Client: Which surface of the target does this nanobody cover?

Consultant: The target is a lipocalin family protein from Sebaldella. The nanobody covers a loop rich in phenylalanine, a neighboring loop and the side of a strand. No experimental measurements are involved, so structures and binding effects alike are computed.

Client: Here is the target: MKNLYIILLLLFVLSCSSNKVELKKLENFNSEKYLGKWYEIARIDNRFEKNLINATAEYSLNEDGSIKVVNKGYDKIKNKEKTAEGKAKIIDNGLLKVYFIPFFGGDYNVLYVDNDYQYAAVGGGTENYLWILSREQTMENDVYKKLVDIAQKRGYNTELLQKF

And the starting binder: EVQLVESGGGLVQTGGSLRLSCTASGSISNFLFIGWYRQVPGTQYELVAGITIDGRIRYEDSVKGRFTISRDNAKNTLYLQMNSLKPEDTGMYYCAGLSGDTYKPSWGQGTQVTVSS

This is the structural model for those sequences.
Amino acid sequence: MKNLYIILLLLFVLSCSSNKVELKKLENFNSEKYLGKWYEIARIDNRFEKNLINATAEYSLNEDGSIKVVNKGYDKIKNKEKTAEGKAKIIDNGLLKVYFIPFFGGDYNVLYVDNDYQYAAVGGGTENYLWILSREQTMENDVYKKLVDIAQKRGYNTELLQKF
Amino acid sequence: EVQLVESGGGLVQTGGSLRLSCTASGSISNFLFIGWYRQVPGTQYELVAGITIDGRIRYEDSVKGRFTISRDNAKNTLYLQMNSLKPEDTGMYYCAGLSGDTYKPSWGQGTQVTVSS
């Protein structure tokens, strides 16, 4: 009985008023091709990126084999650029854990990436953490709709997406 | 940019107690995560205890039941009550957190805890 109560408490705390999403590896994911710069086409707004526009993420290899993460955005309220630096560990194909301080990290699930690694959908561990990414600052509408449909089928609250 | 300053370290005998304090230059309630780390000589950091912004608390297994983390948001202070101290608790203790305002980690200077036999 104690284990059941602990499980229920963890689910409540982890959800942050949202439901947990099952994380799944992505077959044939190539982490080296995923490196480099990504533009944020859309997101479900979150406390990490509140008021940020022109958001980008850049991934590169560290000497120890972890992935360096550099997230940037412009804070439209404070009128200044913000940068967050972190590290990602590969857990499995398309499953990462991103840390901005040791031992505290967020889930990063590549839900889809095209064969040329030009656009991607990325989800977190709950339904309200979702990003639509592109190598370019824009995305064709048909591509965008495809990524949104994939994320919706995976359990993300796509009606909350904000396109930039 | 948020500064963290630790205090309360020192020399104590096995079985003794210490209370560490960490005062922040800004609001501690805006930290996405804040906690106590320690570095045992010759090793990497380990998380001793931490609090998430939503109030969830984590403890390293070897300190659970002996250490208590708490915070006072009105005083912008994080605490670590350390009871039943053991020689293996010896190390440099750091207050550290990820600010929700700056998205940058902040680390204190560290405070030495030495537990003698």

I number each chain sequentially, without an antibody scheme. What does the binder substitution G97S do?

Consultant: G97, in CDR3, only grazes the target's I101. Predicted affinity falls with serine, and no reliable pose emerges. There may be little room for a side chain here. The starting design remains the incumbent, the best so far, on which each variant is built.

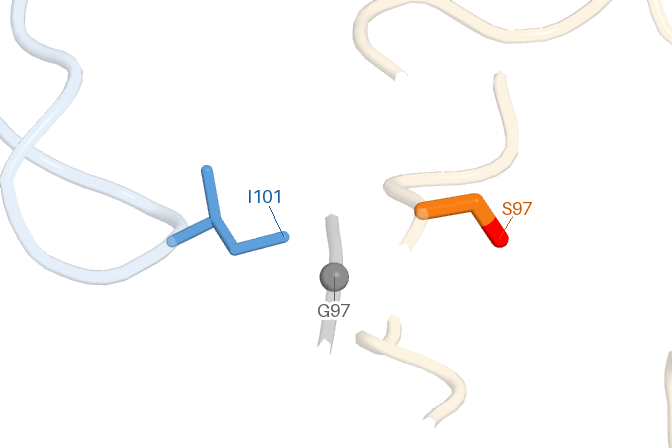
G97S beside target I101, with the old residue gray, the new one orange and the target blue. Only one of the repeated predictions is pictured each time, with dashes for its possible hydrogen bonds; some don't hold up in repeat predictions, and the text doesn't count them.

Client: What about L98P with P105A?

Consultant: In CDR3, L98 rests against the target's F100, and P105 against its I101. Computed binding goes down sharply, with no dependable pose. Both substitutions could disturb packing or loop shape, and their effects cannot be separated. Neither is kept.

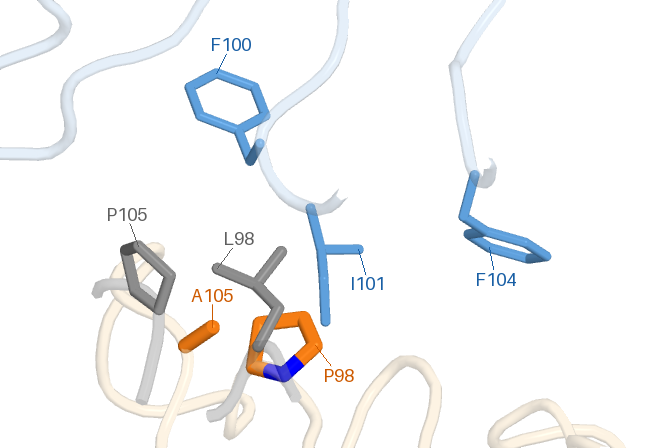
L98P and P105A with target F100, I101 and F104.

Client: And L98S alone?

Consultant: This replaces the same leucine lying against target F100. Predicted binding is much weaker and the pose uncertain, so the leucine stays. A small polar side chain probably cannot cover that aromatic ring.

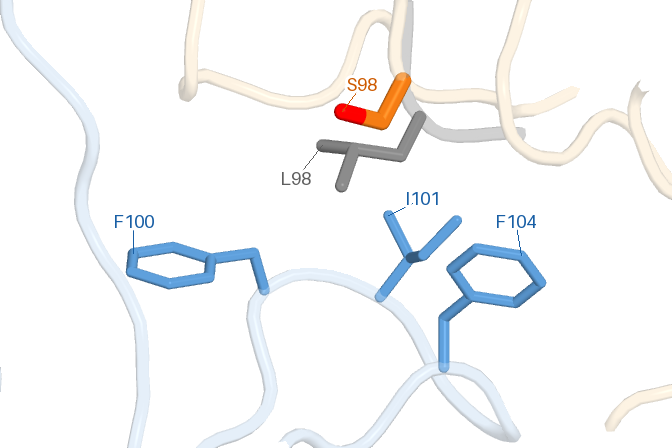
L98S with target F100, I101 and F104.

Client: How does F33Y with R56K fare?

Consultant: F33, in CDR1, packs against target F104, while R56, in CDR2, has no lasting contact. The predicted effect is strongly negative, and the binder has no clear placement. Burying a hydroxyl could be costly, though the pair leaves the cause open. Both are dropped.

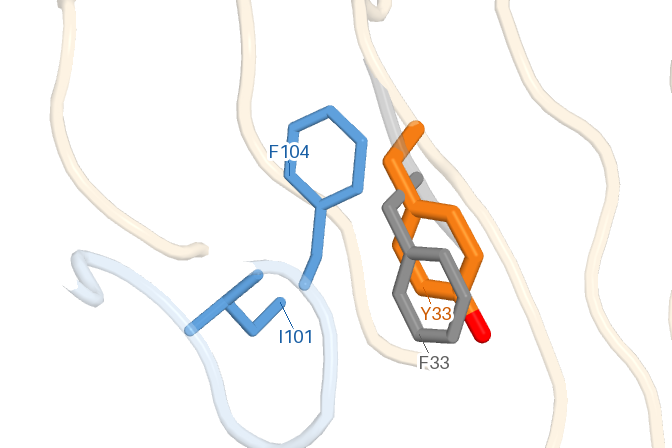
F33Y with target I101 and F104.

Client: What happens with T52W?

Consultant: T52, in CDR2, also lies against target F104. Predicted affinity falls steeply, without a trustworthy pose, so the incumbent stands. Tryptophan may be too bulky for this spot.

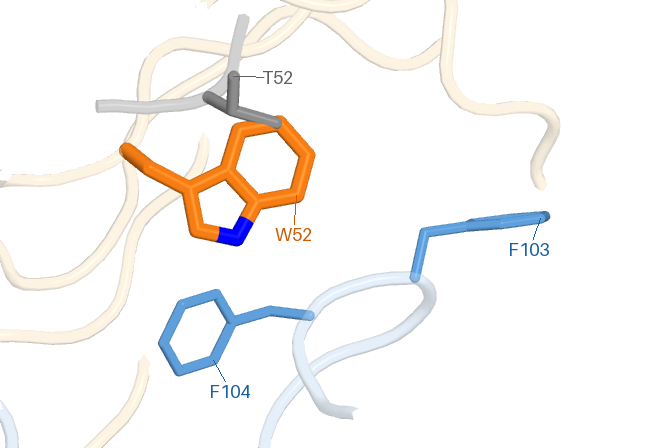
T52W with target F103 and F104.

Client: And L98F?

Consultant: Again the starting point is leucine against target F100. Predicted binding is improved, making this the incumbent. The new ring reaches both F100 and F104 of the target, and its broader nonpolar face plausibly suits that aromatic cluster. The pose shifts, bringing binder Y103 onto target T83 and binder W107 onto target I101. The gain comes despite lost hydrogen bonds from binder R58 to target F103 and from binder D101 to target K82.

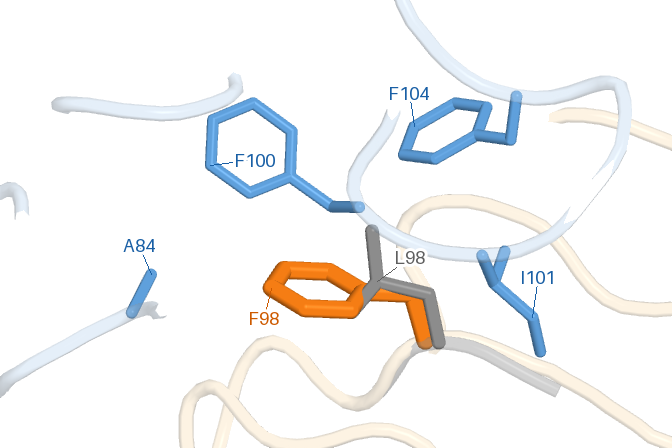
L98F with target A84, F100, I101 and F104.

Client: What about G97N with F98Y?

Consultant: G97 brushes target I101, and F98 sits against target F100 and F104. Computed binding goes down a long way, leaving no credible pose, and both are discarded. Crowding at 97 would fit the serine result, but the added hydroxyl at 98 could also contribute.

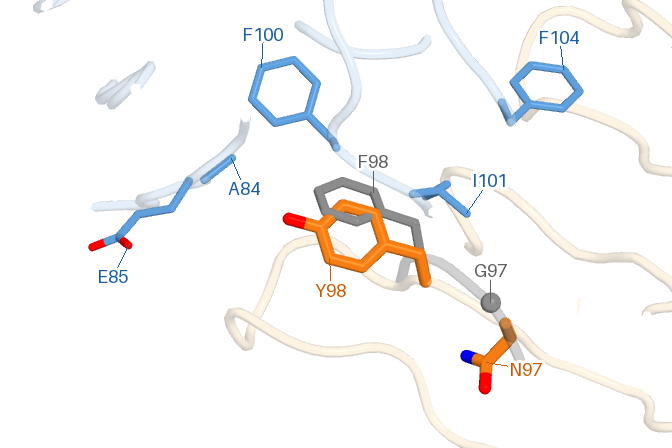
G97N and F98Y with target A84, E85, F100, I101 and F104.

Client: How about L32K with D101S?

Consultant: L32, in CDR1, packs against target R47, F48 and F104. D101, in CDR3, now forms a salt bridge with target K78. Predicted binding is weaker, so the incumbent holds. The binder adopts a different pose, with K32 just skimming target I101 and S101 skimming target T83, A84 and E85. Losing either the nonpolar packing or the charge pair might be responsible.

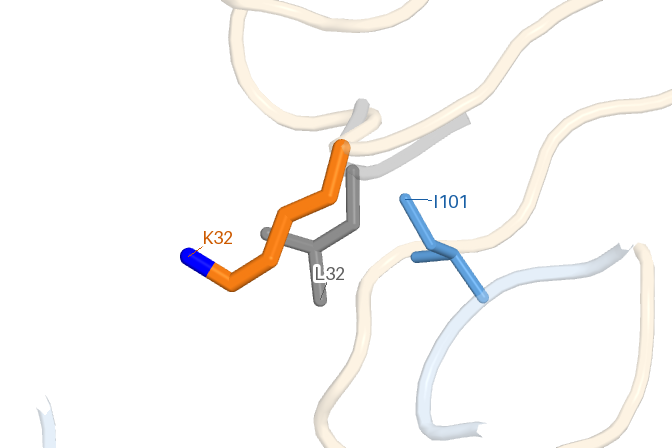
L32K near target I101, with the old binder overlaid on the new pose.

Client: What does F33E do?

Consultant: It replaces the ring touching target F104. Predicted binding is greatly reduced, with no settled pose, and F33 stays. A carboxylate is probably hard to bury against this greasy loop.

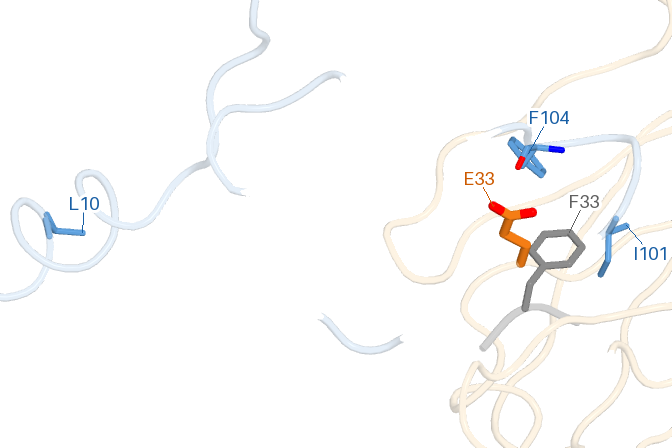
F33E with target L10, I101 and F104.

Client: And F33Y with K104S?

Consultant: Binder F33 meets target F104, while binder K104, in CDR3, hydrogen bonds to the backbone of target T83. Predicted affinity falls markedly, and neither is retained. Y33 packs against target I101 and F104, but S104 makes no steady contact. In the shifted pose, binder F98 leaves target F104 and binder P105 leaves target I101, although binder T52 and R58 regain contacts. Both variants containing Y33 do badly, which casts suspicion on tyrosine without isolating it.

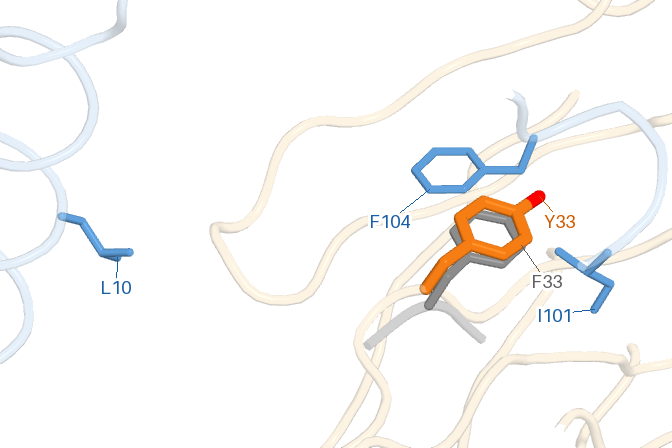
F33Y with target L10, I101 and F104.

Client: What about P105Q?

Consultant: The proline rests on target I101. Computed binding goes up, and Q105 joins the incumbent. Glutamine keeps that packing and adds a hydrogen bond to the backbone of target F100. The pose shifts, and binder R58 again bonds to the backbone of target F103. Satisfying backbone polar groups along this hydrophobic loop likely helps.

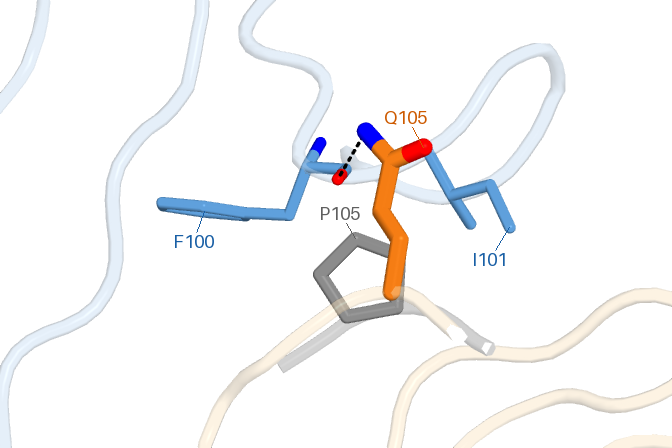
P105Q with target F100 and I101.

Client: How does T52D with Y103W fare?

Consultant: T52 has no steady contact in the incumbent. Binder Y103, in CDR3, hydrogen bonds to the backbone of target F48 and packs against target F48, L52, K82, T83 and A84. The predicted effect is positive, and both carry forward.

W103 keeps those contacts and extends to target N71 and K72, while D52 touches target F104. Binder S29 gains a backbone hydrogen bond to target R47, and binder F33 and L47 add packing on the phenylalanine-rich loop, though binder L32 and W107 lose some. The larger ring may fill its site better, but neither substitution can be credited alone.

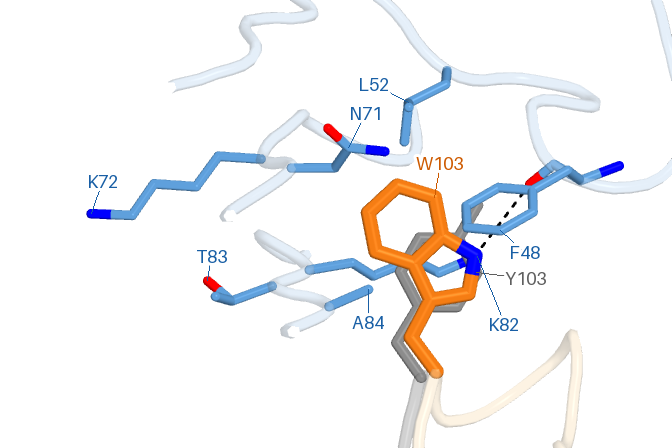
Y103W with target F48, L52, N71, K72, K82, T83 and A84.

Client: And G50V with G97F?

Consultant: G50, in CDR2, grazes target F104, as G97 does target I101. Predicted binding is far weaker, so both glycines stay. Neither new side chain finds a lasting contact. Binder S29 loses its bond to target R47, binder L47 comes off target F103, and binder F98 off target I101. The added bulk may displace neighboring residues.

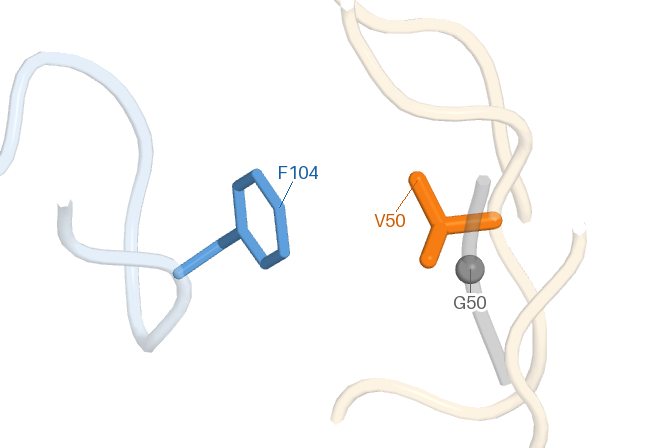
G50V with target F104.

Client: What about G50K with K104H?

Consultant: G50 lightly touches target F104, and binder K104 now only brushes target T83. Computed binding goes down heavily, and the pair is dropped. K50 packs against target F104 and bonds to the backbone of target F103, while H104 still only brushes T83. However, binder L47 and D52 lose target F104, and binder I53 loses target F48. Lysine may win its contacts at its neighbors' expense, though histidine's share is unknown.

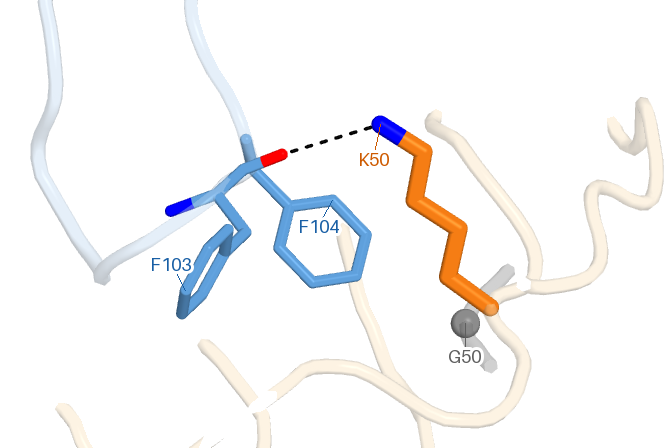
G50K with target F103 and F104.

Client: What happens with F33M and W103F?

Consultant: F33 packs against target I101 and F104. W103 spans the site from target F48 to A84 and bonds to the F48 backbone. Predicted affinity rises, giving a new incumbent. M33 keeps the same partners. Binder F103 retains target F48, L52, K82, T83 and A84, but gives up N71, K72 and the hydrogen bond. The contacts do not explain the gain, though flexible methionine or the smaller ring might fit more comfortably.

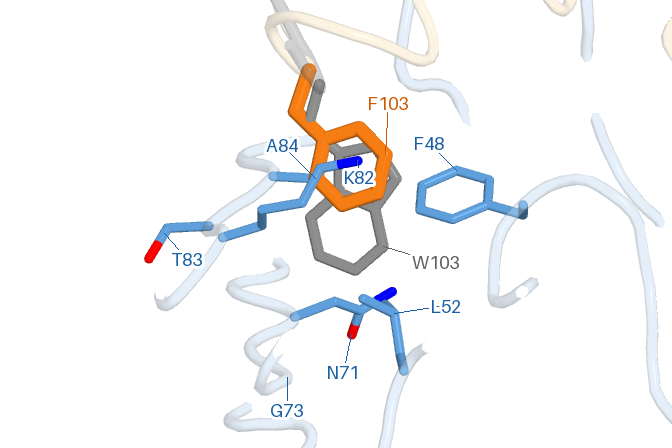
W103F with target F48, L52, N71, G73, K82, T83 and A84.

Client: And I34D?

Consultant: I34, in CDR1, makes only glancing contact with target F104. The predicted effect is strongly negative, so isoleucine stays. D34 packs against F104 in a shifted pose, and binder D52 gains a salt bridge with target K97. But binder M33 loses target I101 and F104, and binder N30 replaces S29 in bonding to target R47. This position usually faces a nanobody's core, so a charge may unsettle CDR1.

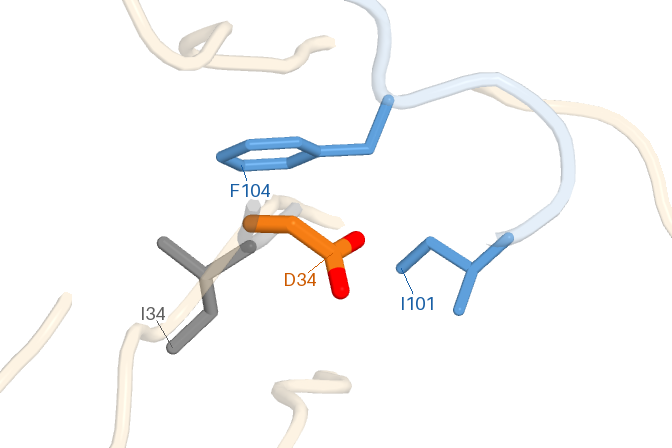
I34D with target I101 and F104, the old binder overlaid on the new pose.

Client: How about S29W with L32Y?

Consultant: In CDR1, S29 bonds through its backbone to target R47, and L32 packs against target R47 and F48. Predicted binding is reduced, and neither is kept. Those contacts survive, and Y32 adds a hydrogen bond to the R47 backbone, but binder I53 loses its own bond to R47. The extra bulk seems to buy only an exchange of bonds.

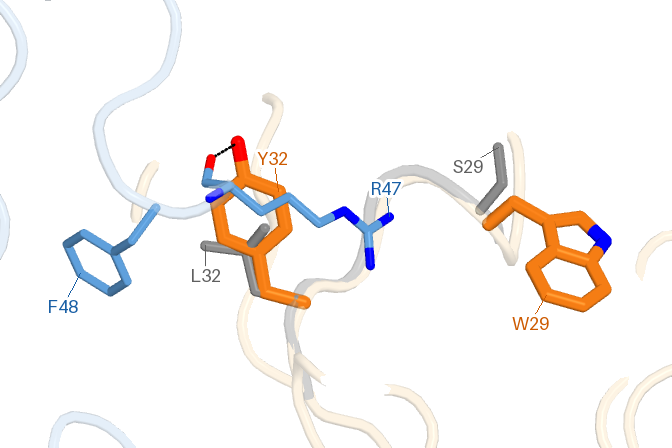
S29W and L32Y with target R47 and F48.

Client: What does D101Y do?

Consultant: It replaces the aspartate paired with target K78. Predicted affinity falls substantially, and the incumbent stands. Y101 packs against target F48, E49, K50 and K82 and bonds to the K50 backbone. The pose shifts, giving binder R58 and F98 new contacts, but binder S29 and I53 lose their bonds to target R47, and binder Y37 leaves target F103. The new packing apparently cannot repay those losses and the salt bridge.

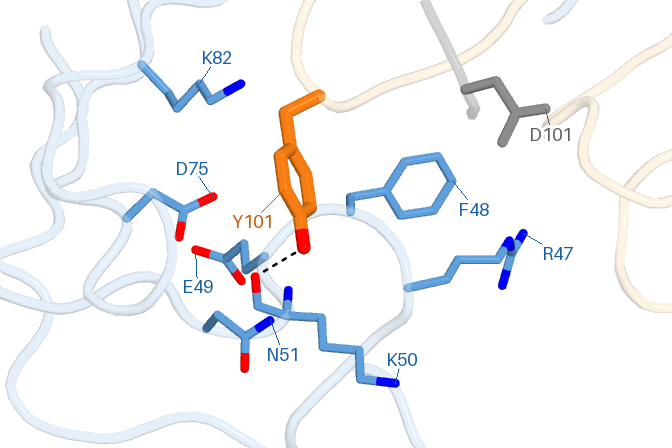
D101Y with target R47, F48, E49, K50, N51, D75 and K82, the old binder overlaid on the new pose.

Client: Which design is best overall?

Consultant: The one carrying F33M, T52D, L98F, Y103F and P105Q. Its predicted binding is far stronger than the starting design's, and its modelled interface is confident.

Its sequence is: EVQLVESGGGLVQTGGSLRLSCTASGSISNFLMIGWYRQVPGTQYELVAGIDIDGRIRYEDSVKGRFTISRDNAKNTLYLQMNSLKPEDTGMYYCAGFSGDTFKQSWGQGTQVTVSS

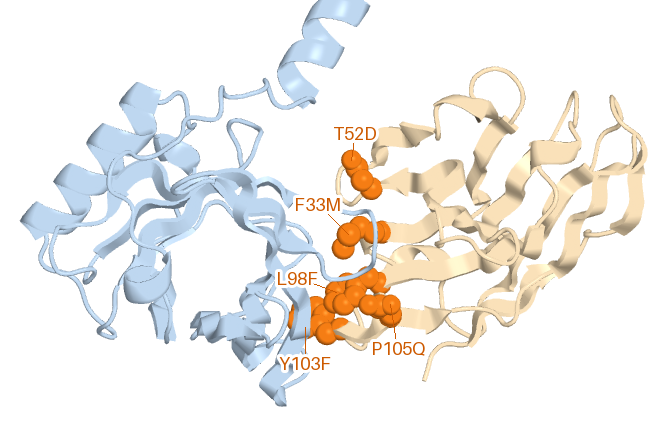
The whole final complex, target pale blue and binder pale orange, with side chains that differ from the start as orange spheres.

Client: So what does this target want from a binder?

Consultant: The predictions favor nonpolar cover for the target loop from F100 to F104, supplied by binder F98 and M33 with framework Y37, L47 and W107. Binder Y37, R58 and Q105 hydrogen bond to that loop's backbone. Binder L32 and I53 cover target R47 and F48, and an aromatic ring at binder 103 lies between F48 and the target strand from K82 to A84. Around these patches, binder D101 pairs with target K78, and binder D54 bonds to target Y129.

On the binder, the predictions favor keeping I34 and the glycines at 50 and 97, although the evidence at 50 comes only from paired substitutions. They disfavor charge at 33 or 34, serine at 98, tryptophan at 52, replacing D101 and, less certainly, tyrosine at 33. A new contact seems worth little when it displaces the packing around it.